# Substitutions in a minibinder against an MmeI-like C-terminal domain-containing protein

The target is an MmeI-like C-terminal domain-containing protein from the Terrabacteria group.

Target sequence: MFARQDDYFFGVLHSIIHELWARATGTQLREVESGFRYTPTTTFETFPFPWPPGQEPKDDPRVEAIAQAARELVQLRDNWLNPPDLTGLKDLSGLKQRTLTNLYNQRPTWLKNAHEKLDRAVFAAYGWPHDLADEEILARLLALNLERAEG

Starting binder: SKEERKLVMKALRIFLSPDGFQMNGNEKFIRKLSKELKKMLKKIKDKEAKKYIRKILEVLELIRNGELDGNDTGVYYVILDYFYLIMRIVN

Predicted structure:
Amino acid sequence: MFARQDDYFFGVLHSIIHELWARATGTQLREVESGFRYTPTTTFETFPFPWPPGQEPKDDPRVEAIAQAARELVQLRDNWLNPPDLTGLKDLSGLKQRTLTNLYNQRPTWLKNAHEKLDRAVFAAYGWPHDLADEEILARLLALNLERAEG
Amino acid sequence: SKEERKLVMKALRIFLSPDGFQMNGNEKFIRKLSKELKKMLKKIKDKEAKKYIRKILEVLELIRNGELDGNDTGVYYVILDYFYLIMRIVN
């Protein structure tokens, strides 16, 4: 049986918030006027989850909303990868092309909607408006990261 | 098992570094991640989990060969999805 903390954990990792953090730390090799500098060691272990892994409030509806969105994403992908009615498939070529790689190349609407639902749940867990600009998201993530380092 | 979970988490932490979004031309990172995935193949017994581990290795080889864009968000999520599926199996 899959632990609900793993659904929350992977849910946050699938979010646009995590992607922005990871890309920002990976492209910060040149100094900018902002004066902030990241090294490769400021990666996953420093990413400020809504709650650090293992410190999620028990039975919090925001944790459950992320976990539910992640489980729905998994179920939808599994239904696409392994269609329930194999006898109804047009040909074997269609089945062989049902891979995760092909899925993310195609980006069907249900996948986009599932990711958007997940992103909204993650924003809600941070207590942030969903429509923040990328700059504002990164600034808030940095502030949260620094706050937790200060104790 | 807890031992299998820890091994998956070690490999995942390597992938979650900033290099995971910038894999093109990064032979050192691909080699490091592939080494941990091969350790997972030796330790994890579940046949379906092994299938997913092999899928990640295949994706990494396509990136190393220039056949797949290792800087693409979709490719990143493919690998992350395989890790998620593995973790569901090993708990």

All structures and binding effects described here, however plausible, are computed rather than measured.

## 1. L68H/Y76F

Were the binder to take on L68H/Y76F, the predicted result would be a large loss of binding. In the starting design, which remains the incumbent, loop residue Leu68 rests against target Thr101, and Tyr76 in helix 4 against target His18. The mutant cannot be placed reliably, so contacts cannot explain the loss.

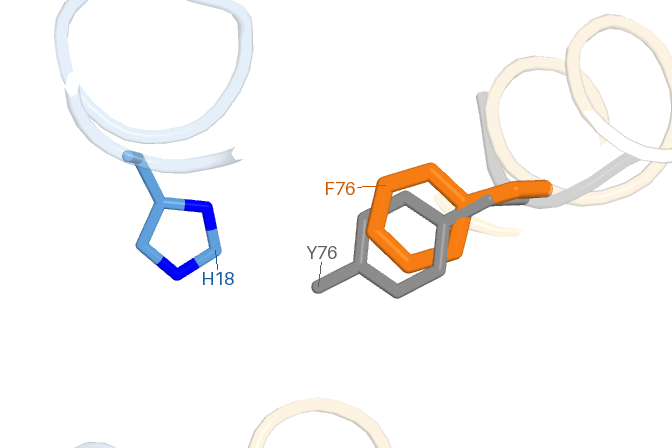
Y76F overlaid on the earlier pose, with the old side chain gray, the new one orange and target His18 blue. Each close-up shows one of several predicted models, with close polar atoms joined by dashes; the text goes by what most predictions agree on, which may be fewer bonds.

## 2. L16I/Q22R

L16I/Q22R appears beneficial to predicted binding, and this mutant becomes the incumbent. In the binder's loop, Gln22 hydrogen-bonds to the backbone of target Gly26, whereas Arg22 bonds to that of target Ala22, Arg23 and Thr25. Arginine's several donors plausibly suit these carbonyls, though the substitutions are not separated. In helix 1, Ile16 keeps leucine's contact with target Leu13 but loses Phe44.

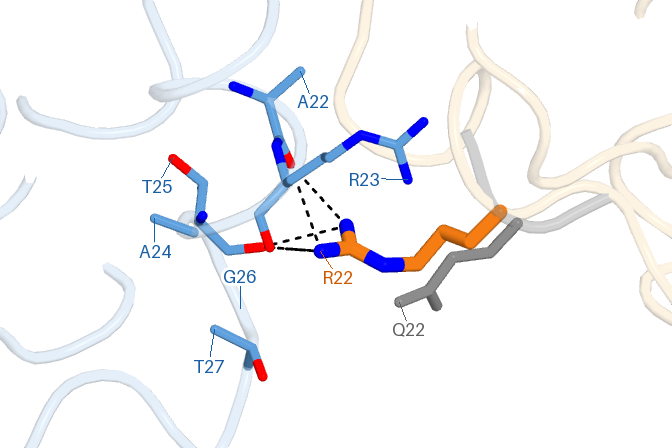
Q22R beside target residues Ala22 to Thr27.

## 3. N71D/L80I

The N71D/L80I mutant's predicted affinity probably sinks below the incumbent's. Binder loop position 71 keeps its backbone hydrogen bond to target Arg23. In helix 4, however, Leu80 spans target Phe10, Leu13 and His14, while Ile80 retains only His14, suggesting that the earlier-branching side chain fills this patch poorly.

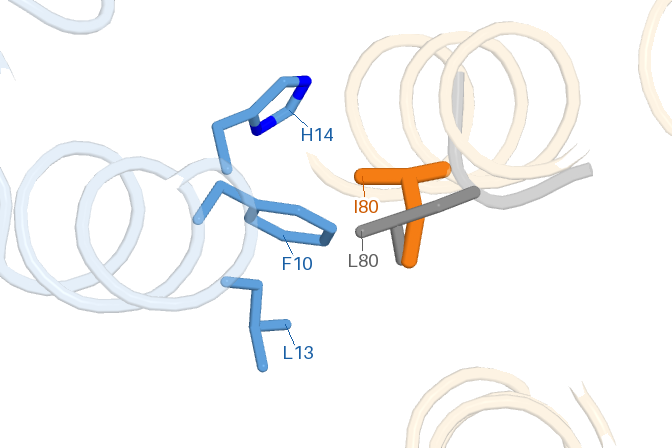
L80I with target Phe10, Leu13 and His14.

## 4. V78F/D81V

With V78F/D81V in helix 4, the binder would be expected to lose affinity. Phe78 contacts target Leu100 as valine does. Val81 gives up aspartate's salt bridge to target Arg77 and hydrogen bond to target His14, merely grazing both, which is the likelier cost.

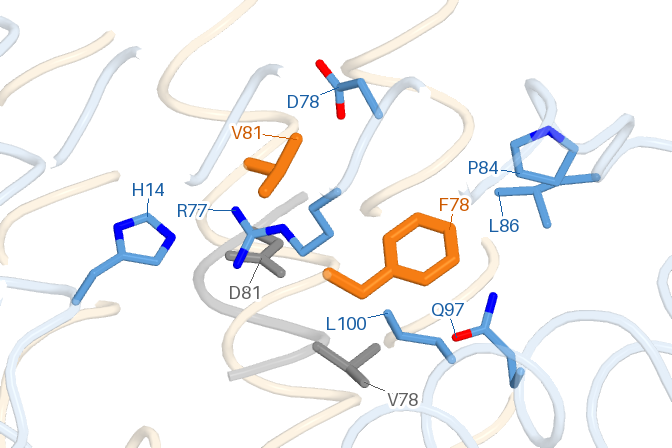
V78F/D81V near target His14, Arg77 and Leu100.

## 5. K6P/Y84W

K6P/Y84W appears to improve modelled binding, and both substitutions are carried forward. Position 6 in binder helix 1 has no persistent target contact before or after. In helix 4, Trp84 preserves tyrosine's hydrogen bond to target Asp7 and its contacts with Phe10, Ala70 and Val74, and adds packing against Asp7 and His14. The broader ring may cover this site more fully, although a contribution from Pro6 cannot be excluded.

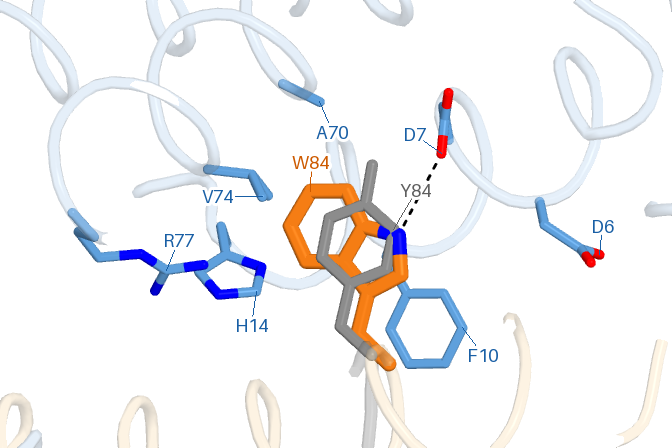
Y84W among target Asp7, Phe10, His14, Ala70 and Val74.

## 6. I16L/R22H

The computed affinity of I16L/R22H probably falls short of the incumbent's. Binder Leu16 regains target Phe44, but His22 only brushes target Arg23, without arginine's hydrogen bonds to the target backbone. Binder Pro18 also leaves target Trp21 and Ala22. Histidine may be too short to secure this loop.

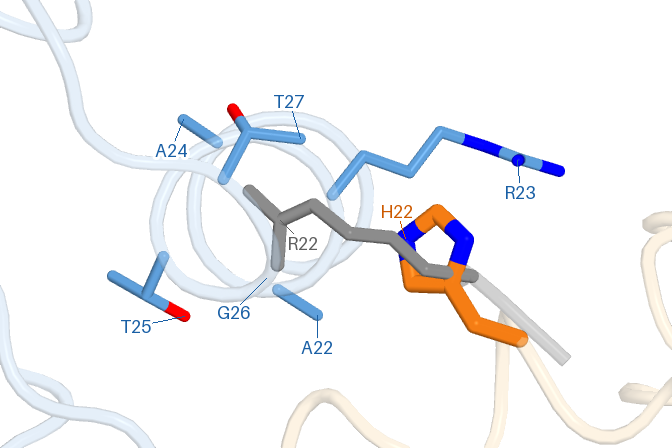
R22H beside target residues Ala22 to Thr27.

## 7. T73V/G74V

Were helix 4 to carry T73V/G74V, predicted binding would drop sharply. Valine resembles binder Thr73 in shape but lacks its hydroxyl, and the hydrogen bonds to target Glu19 and Arg23 disappear. Where Gly74 scarcely meets target Tyr104, Val74 presses against Leu100, Thr101 and Tyr104. Lost bonding, crowding or both may be responsible.

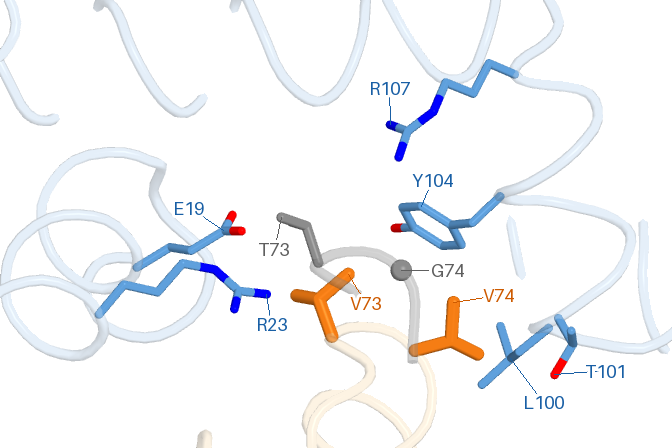
T73V/G74V with target Glu19, Arg23, Leu100, Thr101 and Tyr104.

## 8. I30L/Y77Q

I30L/Y77Q appears favorable for computed binding and yields the new incumbent. Neither residue at position 30, in binder helix 2, contacts the target consistently. In helix 4, Gln77 keeps the hydrogen bond to the backbone of target His14 and trades tyrosine's contacts with Tyr104 and His115 for a hydrogen bond to target Arg77. The pose shifts, bringing binder Asp81 against target Val74 and binder Trp84 against target Arg71, perhaps because the slimmer side chain lets the helix settle.

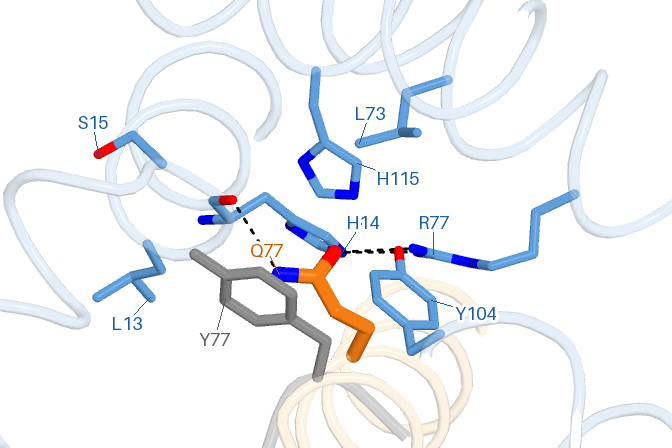
Y77Q among target His14, Arg77, Tyr104 and His115.

## 9. I16F/Q77E

The I16F/Q77E mutant's modelled affinity probably sinks far below the incumbent's. Binder Ile16 engages target Leu13 and His18, and Gln77 bonds to target His14 and Arg77, but no dependable pose emerges for the mutant. Phenylalanine adds bulk and a glutamate side chain cannot donate a hydrogen bond, yet either explanation is conjecture.

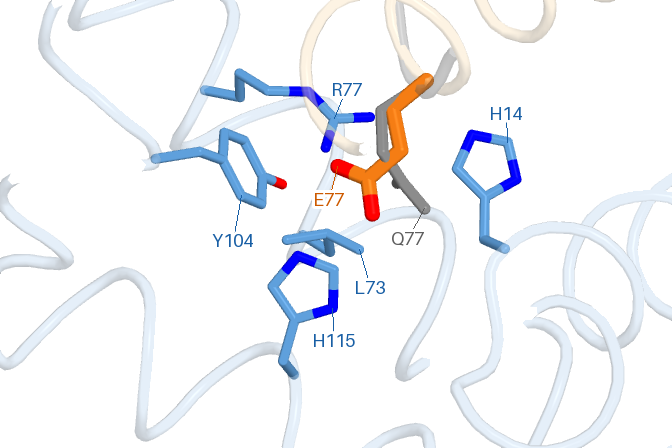
Q77E overlaid on the earlier pose, near target His14 and Arg77.

## 10. P18I/G74L

Adopting P18I/G74L would bring a large predicted loss of binding. Binder loop residue Pro18 nestles against target Trp21, Ala22 and Thr25, whereas Ile18 only skims Thr43. Binder Leu74, unlike glycine, lies firmly against target Arg77, Leu103 and Tyr104. The binder shifts and its Ile16 and Arg22 each lose hydrogen bonding, so the added bulk may be displacing it.

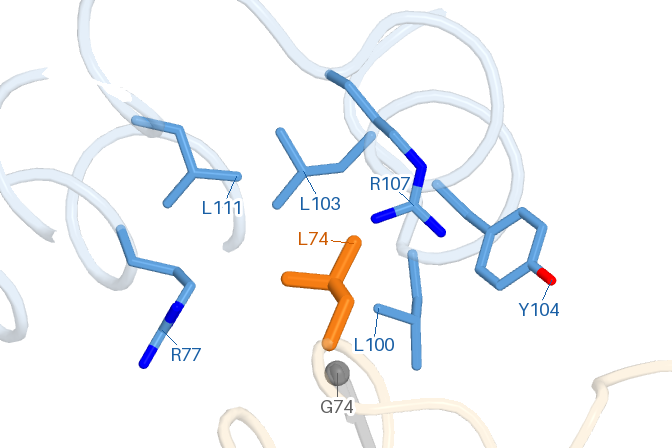
G74L with target Arg77, Leu103 and Tyr104.

## 11. G74D/Q77I

G74D/Q77I appears highly detrimental to predicted binding. Binder Asp74 puts a charge against target Tyr104, which glycine hardly reaches. Ile77 still touches target His14 but forfeits glutamine's hydrogen bonds to that residue and to target Arg77. Both changes plausibly mismatch the local polarity.

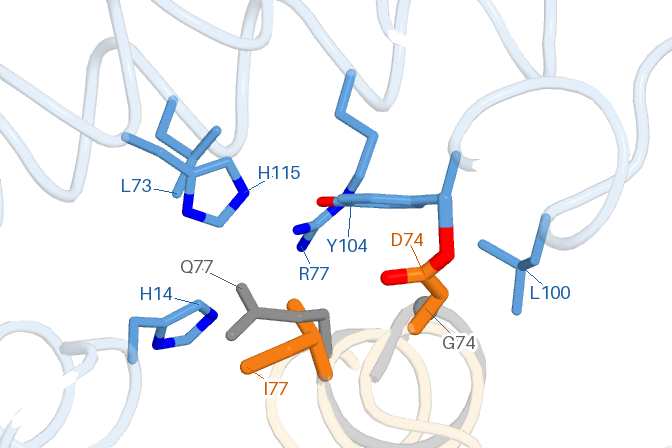
G74D/Q77I near target His14, Arg77 and Tyr104.

## 12. W84V/M87I

The expected affinity of W84V/M87I probably drops below the incumbent's. In helix 4, Ile87 maintains methionine's contact with target Phe10. Val84 keeps only target Phe10 and Val74 from tryptophan's broad footprint and loses the hydrogen bond to Asp7, which likely explains the decline.

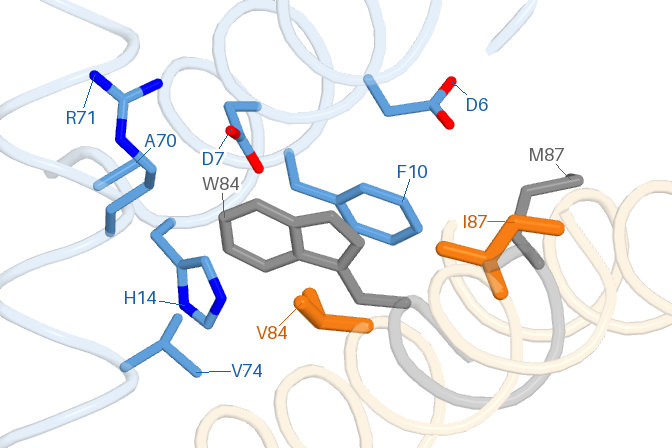
W84V/M87I with target Asp7, Phe10 and Val74.

## 13. L80F/D81A

Were the binder to acquire L80F/D81A, modelled binding would weaken greatly. Phe80 meets the same target residues as leucine, but Ala81 can neither pair with the charge of target Arg77 nor hydrogen-bond to His14. The pose shifts, and binder Leu12, Ile16 and Pro18 lose contacts. This is consistent with Asp81 acting as an anchor, although the larger ring may contribute.

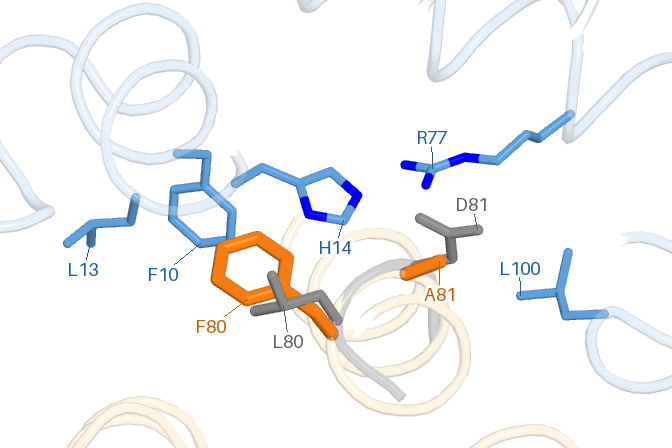
L80F/D81A near target Phe10, His14 and Arg77, with the old binder overlaid on the new pose.

## 14. F21W/N91Q

F21W/N91Q appears inconsequential for predicted binding, and the incumbent stands. Binder loop residue Trp21 covers target Glu19, Ala22 and Arg23 just as phenylalanine does, suggesting that either ring suffices. At the binder's C-terminus, Gln91 gives up only faint contacts with target Ala3 and Asp6.

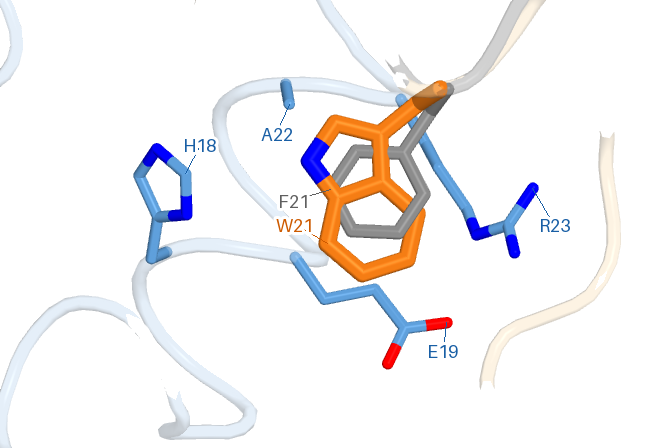
F21W with target Glu19, Ala22 and Arg23.

## 15. F21Q/T73N

The F21Q/T73N mutant's computed affinity probably falls far beneath the incumbent's. Of phenylalanine's partners, binder Gln21 retains only target Ala22. Binder Asn73 keeps threonine's hydrogen bond to target Glu19 but not the one to Arg23. Both substitutions loosen the hold on the same patch, so their costs may compound.

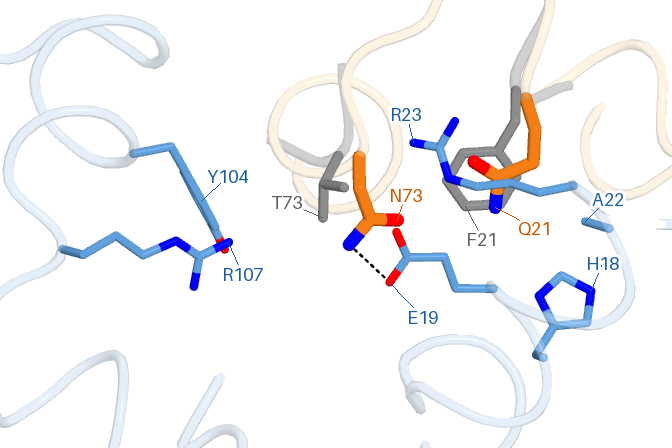
F21Q/T73N with target Glu19, Ala22 and Arg23.

## The resulting design and the target's preferences

The best design combines L16I/Q22R, K6P/Y84W and I30L/Y77Q, and is predicted to bind far better than the starting binder.

Final binder: SKEERPLVMKALRIFISPDGFRMNGNEKFLRKLSKELKKMLKKIKDKEAKKYIRKILEVLELIRNGELDGNDTGVYQVILDYFWLIMRIVN

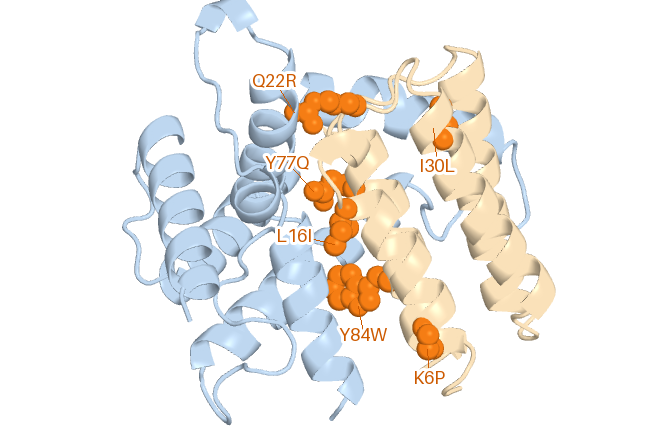
The final complex, with the target pale blue, the binder pale orange and side chains that differ from the start as orange spheres.

Because every mutant pairs two substitutions, preferences at single positions are inferences. Binder helix 4 carries much of the interface. There the predictions favor Leu80 and a large aromatic, Trp84, around target Phe10. They also favor specific polar partners: Thr73 for target Glu19 and Arg23, and the amide of Gln77 and carboxylate of Asp81 for target His14 and Arg77. Binder Arg5 and Arg88, never varied, form salt bridges with target Asp6 and Asp7.

Binder helix 1 supplies hydrophobic Met9, Leu12 and Ile16 to target Phe9, Phe10 and Leu13. In the binder loop that follows, the predictions favor Pro18, an aromatic ring at position 21, and Arg22 to bond with the target backbone. They disfavor shrinking position 84, removing the polar contacts at 73, 77 or 81, and enlarging Gly74, where valine, leucine and aspartate all add contact yet accompany large predicted losses.